Supplementary note: serial edits to a nanobody against a cupin domain-containing protein from Corynebacterium

The target is a cupin type-2 domain-containing protein from Corynebacterium, possibly one domain of a longer protein.

Target sequence: MNPSIPGLTITELPESLARPETERRLPSTGRIFKAPGADIISFTFSPGQVLGDHHAPYPITVHCLIGEVDFAIGEDTIRMKEGTLLHLEEGITHHVQATADATEPATILVSLLTGGREAQQ

Starting nanobody, the binder, with both chains numbered sequentially as shown: EVQLVESGGGLVQPGGSLRLSCAASDYNFDVYDMGWYRQAPGKGREFVAAILLGGIKLYADSVKGRFTISRDNSKNTVYLQMNSLRAEDTAVYYCAADESGRVNYEYWGQGTQVTVSS

Structure prediction before any mutation:
Amino acid sequence: MNPSIPGLTITELPESLARPETERRLPSTGRIFKAPGADIISFTFSPGQVLGDHHAPYPITVHCLIGEVDFAIGEDTIRMKEGTLLHLEEGITHHVQATADATEPATILVSLLTGGREAQQ
Amino acid sequence: EVQLVESGGGLVQPGGSLRLSCAASDYNFDVYDMGWYRQAPGKGREFVAAILLGGIKLYADSVKGRFTISRDNSKNTVYLQMNSLRAEDTAVYYCAADESGRVNYEYWGQGTQVTVSS
């Protein structure tokens, strides 16, 4: 049981990670928590799933927790393996997808570094 | 559980615009991934656009650059702005919502008809 302490937000992974879904074209999502300065979201990619070209209105970190995904910016693709952590500046278009050879789900943790401001559209 | 009600469909000329709205009944609207799907006669339901947790917007290739999804959490509403409409966009448009971690989109609206014809 997690304590209730003012200013503290705590959760346990992996129980809060997005569960795999195979009947969607998009990855499943799961908010880990939303707190002042950060919005923490997991994405779980079953084989064949793609989070197509998009950008965030905040800087983000992306941490590959389970399995592998392909993270692409323009013509450049980075195979993110378990433990790979990256930072991306706001406004940069990217896409993320299950690897072509995936047979099992993969999960990334995305931290939106909001700095206490609301998202721009 | 959430109830979804679409509005804003109608008849429009090619090249015209429509704005669809989807009002949600759940007071904690920002925990849902929201999406728009469409179904033309004789075809399966097709993905159009989604706005996910964190404000991520996704579009089917067939609508990129013409359609814009947005949400207003203070009004529990998601919108689909449809510009440069074509005959091929004719369909019933459905709003869908999914609480994170679900197997499928759990909640669907009743649909609103969009017809693009001369």

All structures and binding outcomes described here are computed by models, and none of them is an experimental measurement.

Trial 1 combines three edits to the starting design: p.Leu53Met and p.Leu58Met in CDR2, and p.Gly101Asp in CDR3. With these edits, binding is predicted to weaken, so the starting design remains the working design. There, binder Leu53 lies against target Arg31 and Ile41, binder Leu58 covers target Leu26, Leu51, Gly52 and His54, and binder Gly101 pairs backbone to backbone with target Thr29. The model places none of the three replacements reliably. One possible reason is that a charged side chain at 101 disturbs the backbone pairing, but the trial cannot separate the edits.

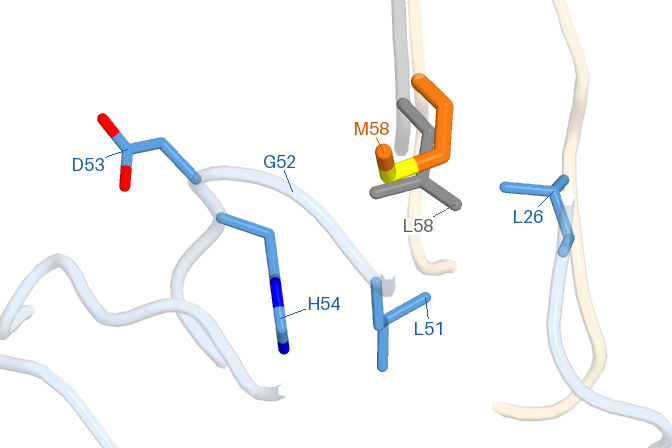
Close-up of p.Leu58Met, with the old side chain in gray, the new one in orange, and target residues Leu26, Leu51, Gly52, Asp53 and His54 in blue. The close-ups each come from a single predicted structure, whose polar contacts are dashed; the discussion ignores those that don't recur across predictions.

Trial 2 makes one edit in CDR1, p.Asp30Tyr. The variant's engagement with the target likely fades, and by a large margin; the edit is dropped. In the working design, the backbone of binder Asp30 hydrogen-bonds to target Arg31. No trustworthy position emerges for Tyr30. The side chain does not make that bond, so its loss is not a direct consequence of the new chemistry. A plausible inference is that a bulky aromatic group suits this place beside a basic residue less well than a small acid.

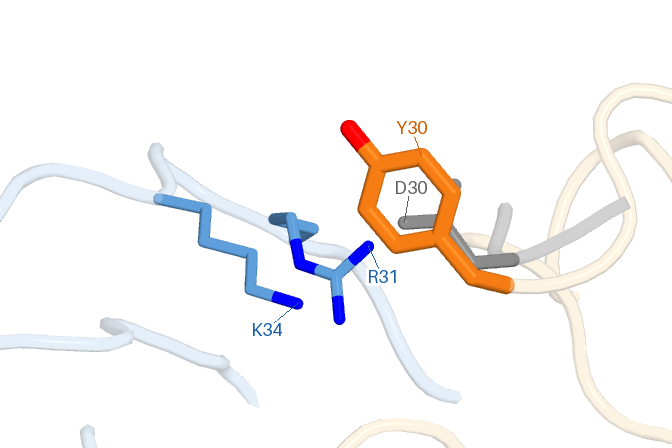
Close-up of p.Asp30Tyr, the variant laid onto the earlier design's pose, with target residues Arg31 and Lys34.

Trial 3 joins p.Leu53Asn in CDR2 with p.Ser100Gly in CDR3. Against the target, the double variant is predicted to perform far worse than the working design, which stays unchanged. Before the edits, binder Leu53 rests on target Arg31 and Ile41, and binder Ser100 sits against target Thr29. Afterward, neither new residue has a dependable placement. Asparagine is polar and probably makes a poorer partner for the greasy side chain of target Ile41, although the glycine edit may contribute as well.

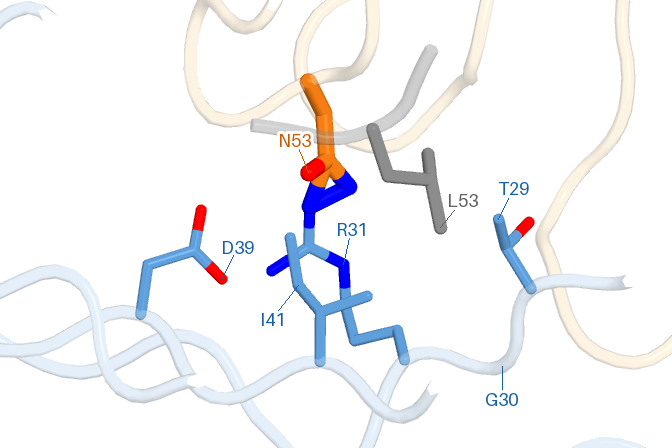
Close-up of p.Leu53Asn, with target residues Thr29, Gly30, Arg31, Asp39 and Ile41.

Trial 4 pairs p.Leu58Pro in CDR2 with p.Tyr105Phe in CDR3. Seemingly, the variant's predicted affinity for the target is lower than that of the working design, and neither edit is kept. Binder Leu58 covers target Leu26, Leu51, Gly52 and His54, whereas binder Tyr105 has no lasting target contact to lose. Both replacements are left without a clear position. Proline is rigid and may not reproduce leucine's cover over this patch, but the two edits are not tested apart.

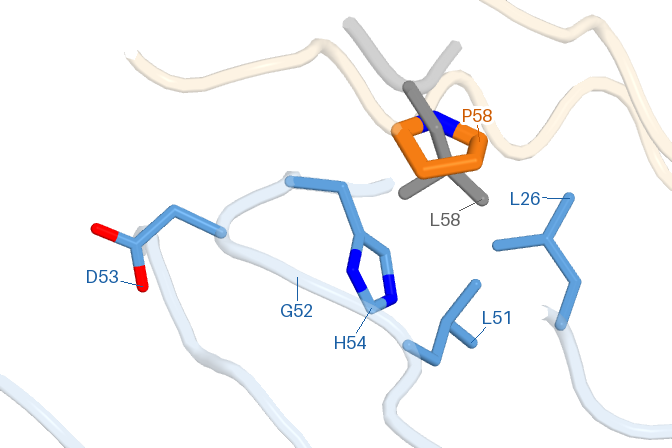
Close-up of p.Leu58Pro, with target residues Leu26, Leu51, Gly52, Asp53 and His54.

Trial 5 makes one edit in CDR1, p.Val31Asp. Against the target, it makes for a better binder by prediction, and the edit is carried forward into a new working design. Binder Val31 has no stable contact with the target, while Asp31 forms a salt bridge with target Arg31. The likely reason is simple: a neutral side chain gives way to a negative one beside a positive partner. Because the edit stands alone, the predicted gain belongs to it.

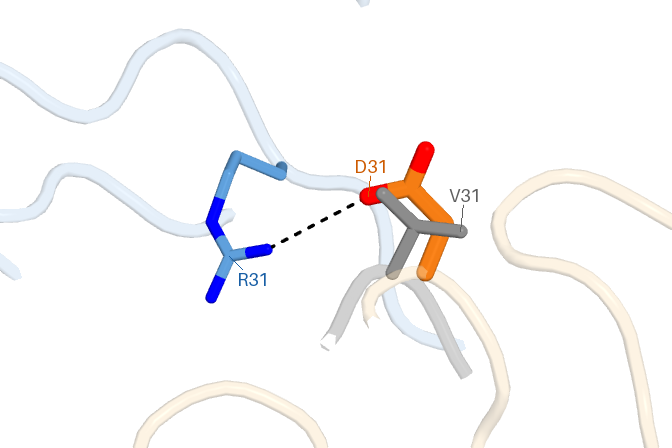
Close-up of p.Val31Asp, with target residue Arg31.

Trial 6 places two larger side chains in CDR3, p.Ser100Ile and p.Tyr105Trp. With this pair, binding is predicted to weaken, and the working design keeps Ser100 and Tyr105. Binder Ser100 only grazes target Thr29, Gly30 and Arg31; Ile100 settles more firmly against target Gly30. Residue 105 lacks a steady target contact before and after. Elsewhere, binder Asp30 gains a salt bridge with target Lys34. These contacts look no poorer than the old ones, so they do not explain the decline.

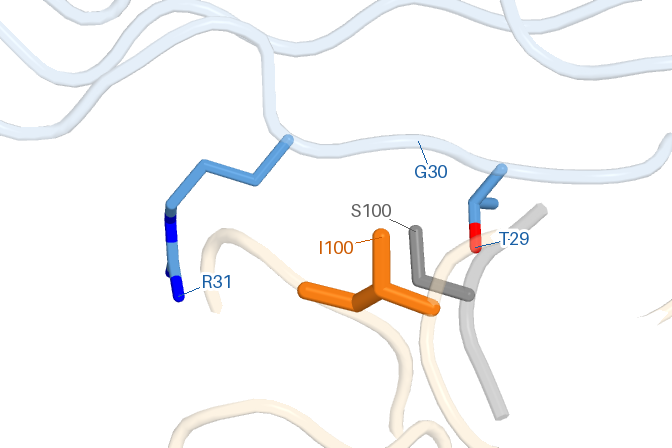
Close-up of p.Ser100Ile, with target residues Thr29, Gly30 and Arg31.

Trial 7 brings together p.Asp33Gln in CDR1 with p.Asp98Arg and p.Ser100Gln in CDR3. The triple variant's engagement with the target likely fades greatly, and none of the edits is retained. In the working design, binder Asp33 and Asp98 both form salt bridges with target Arg24, and Asp33 also hydrogen-bonds to target Thr29. None of the new side chains is placed with confidence. A reasonable inference is electrostatic: one acid becomes neutral and the other becomes positive, facing a positive target residue.

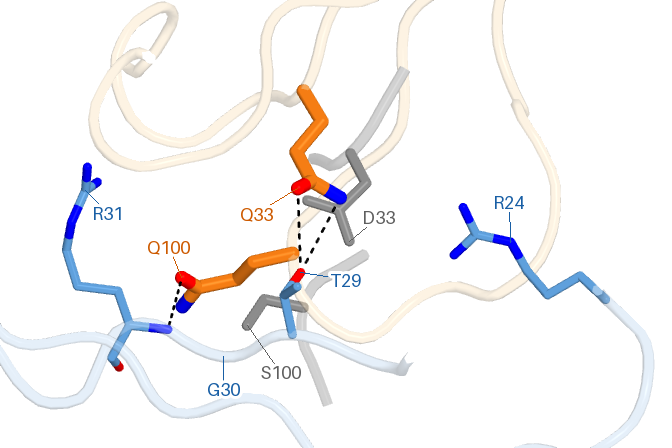
Close-up of p.Ser100Gln and p.Asp33Gln, with target residues Arg24, Thr29, Gly30 and Arg31.

Trial 8 returns to CDR1 with a single edit, p.Asp33Leu. Against the target, the variant is predicted to perform worse than the working design, which retains Asp33. The aspartate's salt bridge with target Arg24 and hydrogen bond to target Thr29 both disappear, and Leu33 merely brushes Thr29. Binder Asp30 picks up a salt bridge with target Lys34, evidently without making up the difference. Leucine can offer neither charge nor hydrogen bonding here, which probably accounts for the decline.

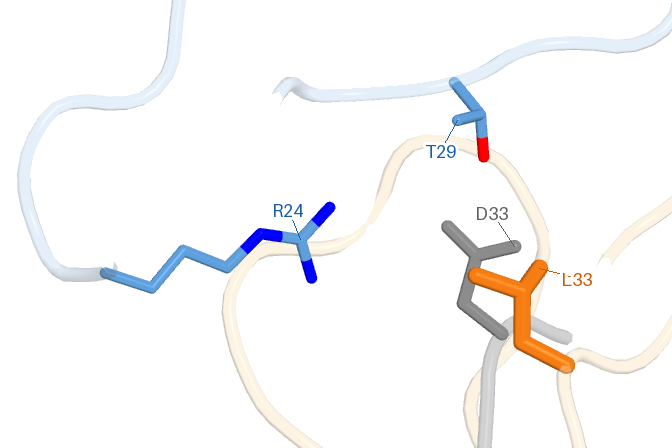
Close-up of p.Asp33Leu, with target residues Arg24 and Thr29.

Trial 9 spans two loops, with p.Asp30Trp in CDR1 and p.Gly54Gln and p.Ile56Leu in CDR2. Seemingly, the variant's predicted affinity for the target is much lower than that of the working design, and the edits are set aside. Binder Asp30 lightly touches target Arg31; Gly54 skims target Arg31, Asp39, Ile41 and Leu112; Ile56 nestles against target Phe43, Leu51 and His54. All three replacements lack a reliable pose. Added bulk at 30 and 54 may be hard to accommodate, but no single edit can be blamed.

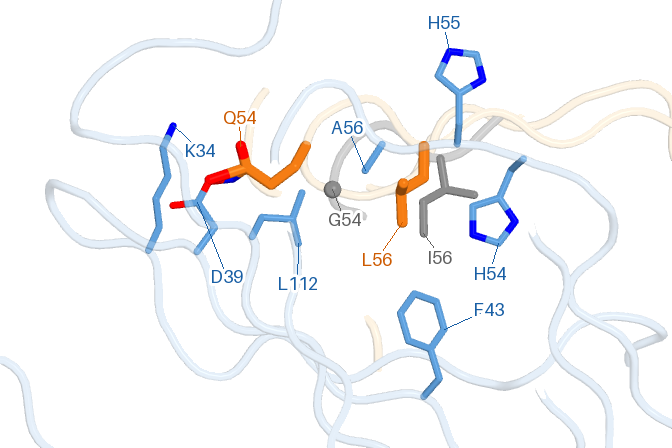
Close-up of p.Gly54Gln and p.Ile56Leu, with target residues Lys34, Asp39, Phe43, His54, His55, Ala56 and Leu112.

Trial 10 changes three CDR2 positions through p.Ala50Val, p.Gly54Arg and p.Ile56Thr. Against the target, this combination makes for a much worse binder by prediction, and the working design is unchanged. Binder Ala50 has only slight contact with target Leu26, Gly54 lies close to target Arg31, Asp39, Ile41 and Leu112, and Ile56 packs against target Phe43, Leu51 and His54. The new residues have no settled positions. Threonine is more polar than isoleucine and may suit that largely hydrophobic surface less well, though the other edits confound the result.

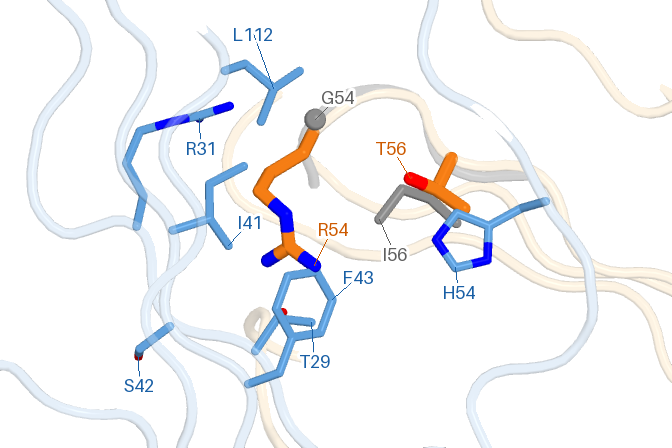
Close-up of p.Ile56Thr and p.Gly54Arg, the variant laid onto the earlier design's pose, with target residues Thr29, Arg31, Ile41, Ser42, Phe43, His54 and Leu112.

Trial 11 makes one CDR3 edit, p.Val103Thr. With it, binding is predicted to hold steady, and the working design keeps valine. Binder Val103 has no persistent target contact; Thr103 lies against target Arg19. The two side chains are similar in size, which may be why the exchange is tolerated. The extra contact brings no predicted advantage in this setting.

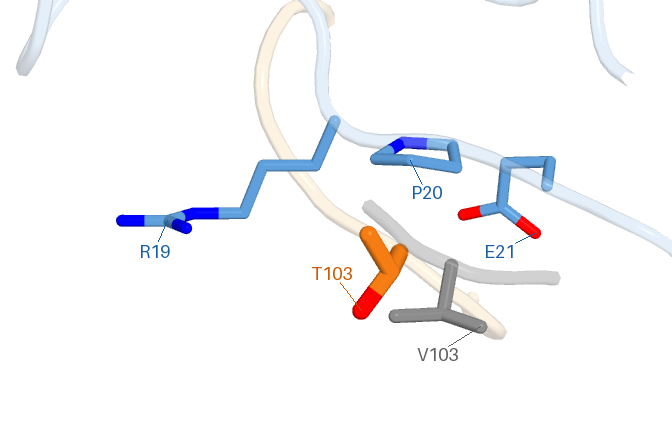
Close-up of p.Val103Thr, with target residues Arg19, Pro20 and Glu21.

Trial 12 combines p.Leu53Trp and p.Leu58Lys in CDR2 with p.Asn104Arg in CDR3. The variant's engagement with the target likely fades by a large margin, so all three edits are left out. Binder Leu53 now packs against target Thr29, Gly30, Arg31 and Ile41, Leu58 against target Leu26, Leu51 and Gly52, and Asn104 has a weak contact with target Glu21. Their replacements cannot be located confidently. Tryptophan may be too large for the place leucine occupies, but the two added positive charges could matter too.

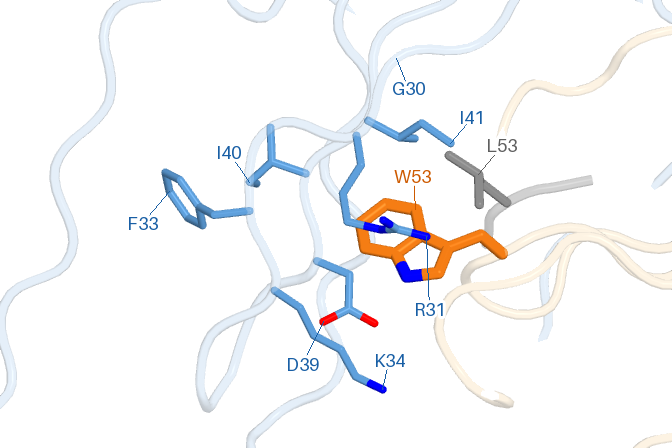
Close-up of p.Leu53Trp, with target residues Gly30, Arg31, Phe33, Lys34, Asp39, Ile40 and Ile41.

Trial 13 changes neighboring CDR2 residues through p.Leu52Tyr and p.Leu53Arg, together with p.Tyr105Thr in CDR3. Against the target, the variant is predicted to perform far worse than the working design, which carries on as before. Binder Leu52 lightly meets target Leu26 and Leu51, Leu53 packs on target Thr29, Gly30, Arg31 and Ile41, and Tyr105 makes no firm contact. The model finds no clear arrangement for the new side chains. Arginine at 53 puts a positive charge near target Arg31, a likely but unisolated source of trouble.

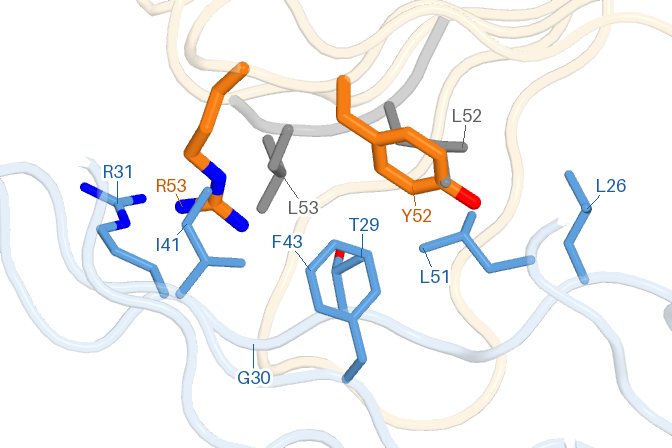
Close-up of p.Leu53Arg and p.Leu52Tyr, with target residues Leu26, Thr29, Gly30, Arg31, Ile41, Phe43 and Leu51.

Trial 14 makes three CDR2 edits: p.Leu53Tyr, p.Gly54Phe and p.Lys57Ser. Seemingly, the variant's predicted affinity for the target is far lower than that of the working design, and none of the edits is adopted. Binder Leu53 is well packed over target Thr29, Gly30, Arg31 and Ile41. Gly54 has slight contact with target Arg31, Asp39, Ile41 and Leu112, as Lys57 does with target Asp53 and His54. Positions for the replacements remain uncertain. Two adjacent aromatic rings may simply take up too much room, although the lysine's loss is not ruled out.

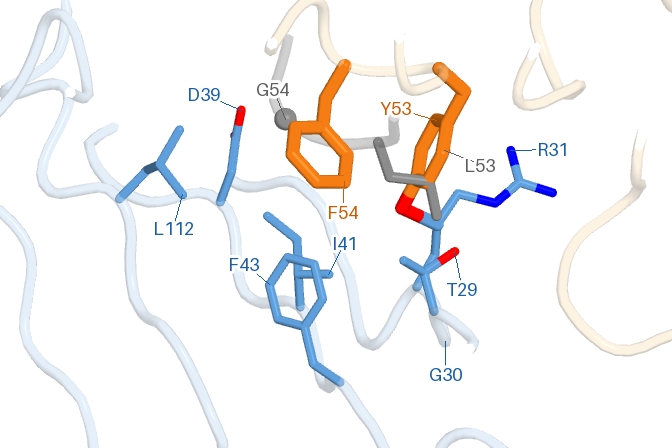
Close-up of p.Leu53Tyr and p.Gly54Phe, with target residues Thr29, Gly30, Arg31, Asp39, Ile41, Phe43 and Leu112.

Trial 15 alters two CDR1 acids through p.Asp31Leu and p.Asp33Lys, and adds p.Asn104Ile in CDR3. Against the target, the set makes for a much worse binder by prediction, and the working design keeps its original residues. Binder Asp31 forms a salt bridge with target Arg31, Asp33 forms one with target Arg24, and Asn104 just reaches target Glu21. No replacement has a well-defined pose. The probable reason is charge: both acids vanish, and lysine places a positive group near target Arg24.

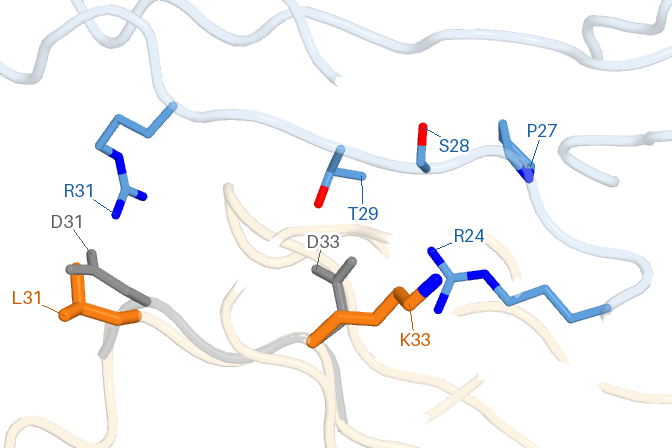
Close-up of p.Asp31Leu and p.Asp33Lys, the variant laid onto the earlier design's pose, with target residues Arg24, Pro27, Ser28, Thr29 and Arg31.

Trial 16 combines p.Leu58Asp in CDR2 with p.Asn104Gln and p.Tyr105Lys in CDR3. With these edits, binding is predicted to improve, and all three are carried forward. Asp58 gives up the leucine's contacts with target Leu51 and Gly52 but stays against target Leu26 and forms a salt bridge with target Arg25. Gln104 packs on target Glu21, which Asn104 scarcely reached, while Lys105 gains no firm target contact. The new charge pairing at 58 is a plausible contributor, but the trial does not isolate it.

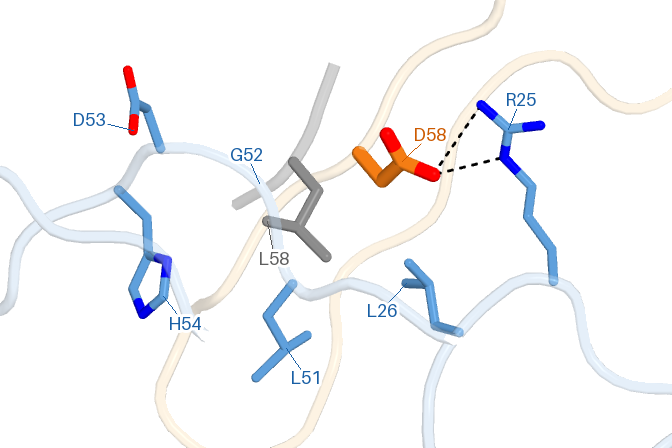
Close-up of p.Leu58Asp, with target residues Arg25, Leu26, Leu51, Gly52, Asp53 and His54.

Trial 17 removes two acids, through p.Asp31Leu in CDR1 and p.Asp98Thr in CDR3. The variant's engagement with the target likely fades greatly, and the working design retains both aspartates. Leu31 has only passing contact with target Arg31 in place of a salt bridge. Thr98 exchanges its predecessor's salt bridge with target Arg24 for a hydrogen bond. The loss of two negative charges opposite arginines probably weakens the interface, but the share due to each is unknown.

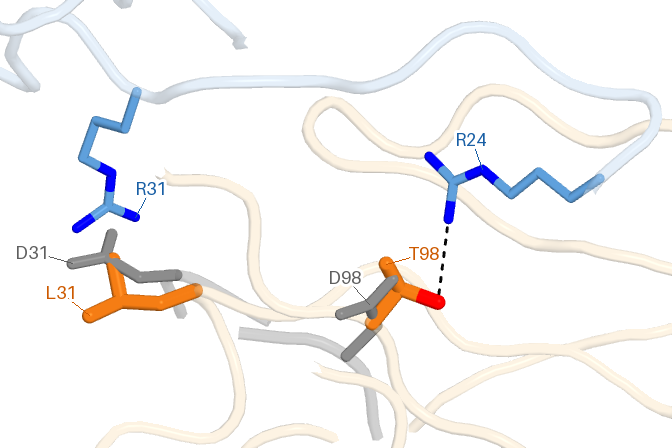
Close-up of p.Asp98Thr and p.Asp31Leu, with target residues Arg24 and Arg31.

Trial 18 joins two CDR3 edits, p.Asp98Thr and p.Val103Thr. Against the target, the variant is predicted to perform better than the working design, and both edits are carried forward. The salt bridges from binder Asp98 and Asp33 to target Arg24 are lost, and Thr98 barely meets that arginine. In exchange, the backbone of Thr103 hydrogen-bonds to target Arg19, the side chain of binder Ser100 bonds to the backbone of target Arg31, and Gln104 packs on Arg19 while its backbone bonds to Arg24. The wider set of CDR3 contacts may outweigh the lost charge pairs; credit cannot be divided between the edits.

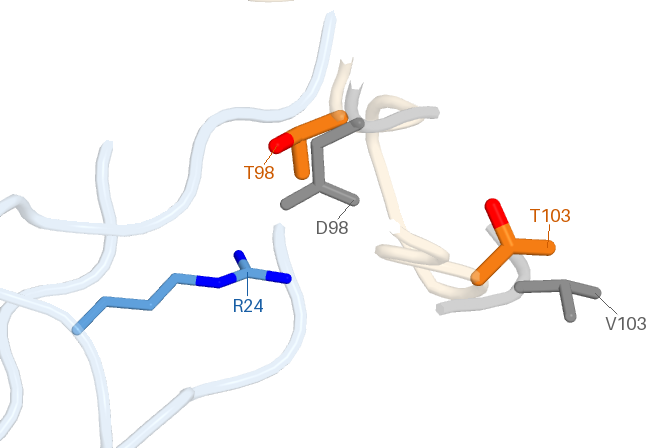
Close-up of p.Asp98Thr and p.Val103Thr, with target residue Arg24.

Trial 19 makes one CDR2 edit, p.Leu53His. Seemingly, the variant's predicted affinity for the target is much lower than that of the working design, and leucine stays. Binder Leu53 packs against target Thr29, Arg31 and Ile41, whereas His53 has no dependable placement. Histidine is more polar than leucine and is probably a poorer match for the hydrophobic part of this contact. Here the edit stands alone, so the predicted loss can be assigned to position 53.

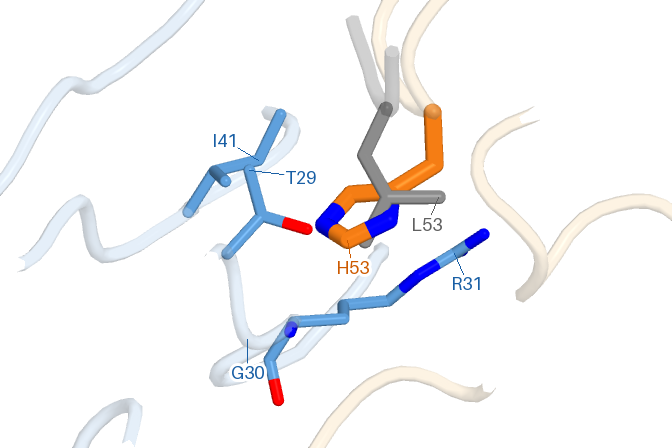
Close-up of p.Leu53His, with target residues Thr29, Gly30, Arg31 and Ile41.

The overall best is therefore the working design from trial 18, predicted to bind far better than the starting nanobody. It carries p.Val31Asp, p.Leu58Asp, p.Asp98Thr, p.Val103Thr, p.Asn104Gln and p.Tyr105Lys. Confidence in its modelled interface is moderate.

Final binder sequence: EVQLVESGGGLVQPGGSLRLSCAASDYNFDDYDMGWYRQAPGKGREFVAAILLGGIKDYADSVKGRFTISRDNSKNTVYLQMNSLRAEDTAVYYCAATESGRTQKEYWGQGTQVTVSS

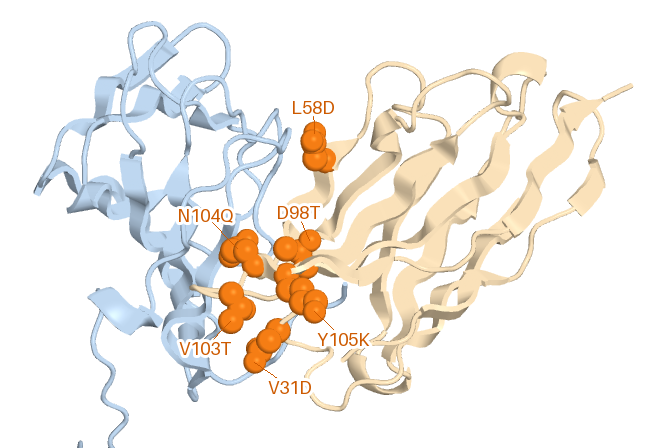
The whole final complex, with the target in pale blue, the binder in pale orange, and the side chains that differ from the start shown as orange spheres.

For this target, the predictions favor a binder that answers a basic surface with well-placed acids. Asp31 facing target Arg31 has the clearest support, since its arrival alone brings a gain. Asp33 also merits keeping: leucine alone weakens predicted binding, and in the final model the aspartate still bonds to target Thr29 after losing its salt bridge with Arg24. Asp30 is preferable to tyrosine. Asp58 pairs with target Arg25, though its benefit is seen only alongside other edits. An acid at 98 is not essential, because threonine there is compatible with a predicted gain; arginine appears only in a losing combination.

Between these charges, the predictions favor a hydrophobic CDR2 contact. Leu53 is the best choice seen: histidine alone is strongly unfavorable, and methionine, asparagine, tryptophan, arginine and tyrosine all occur in losing combinations. Ile56, against target Phe43, Leu51 and His54, and the small Gly54 are also sensible to preserve, with less certainty because their replacements were never tested singly.

In CDR3, the predictions favor small residues at 100 and 101, where Ser100 and Gly101 bond with the target's backbone, and a polar Gln104 that reaches several target residues. Thr103 is neutral alone in an earlier design but belongs to a later favorable pair. Lys105 has no established role of its own. The main things to avoid are positive charge facing the target's arginines, loss of the CDR1 acids, and replacement of Leu53. More contacts alone are no guarantee, as the isoleucine and tryptophan pair in CDR3 shows.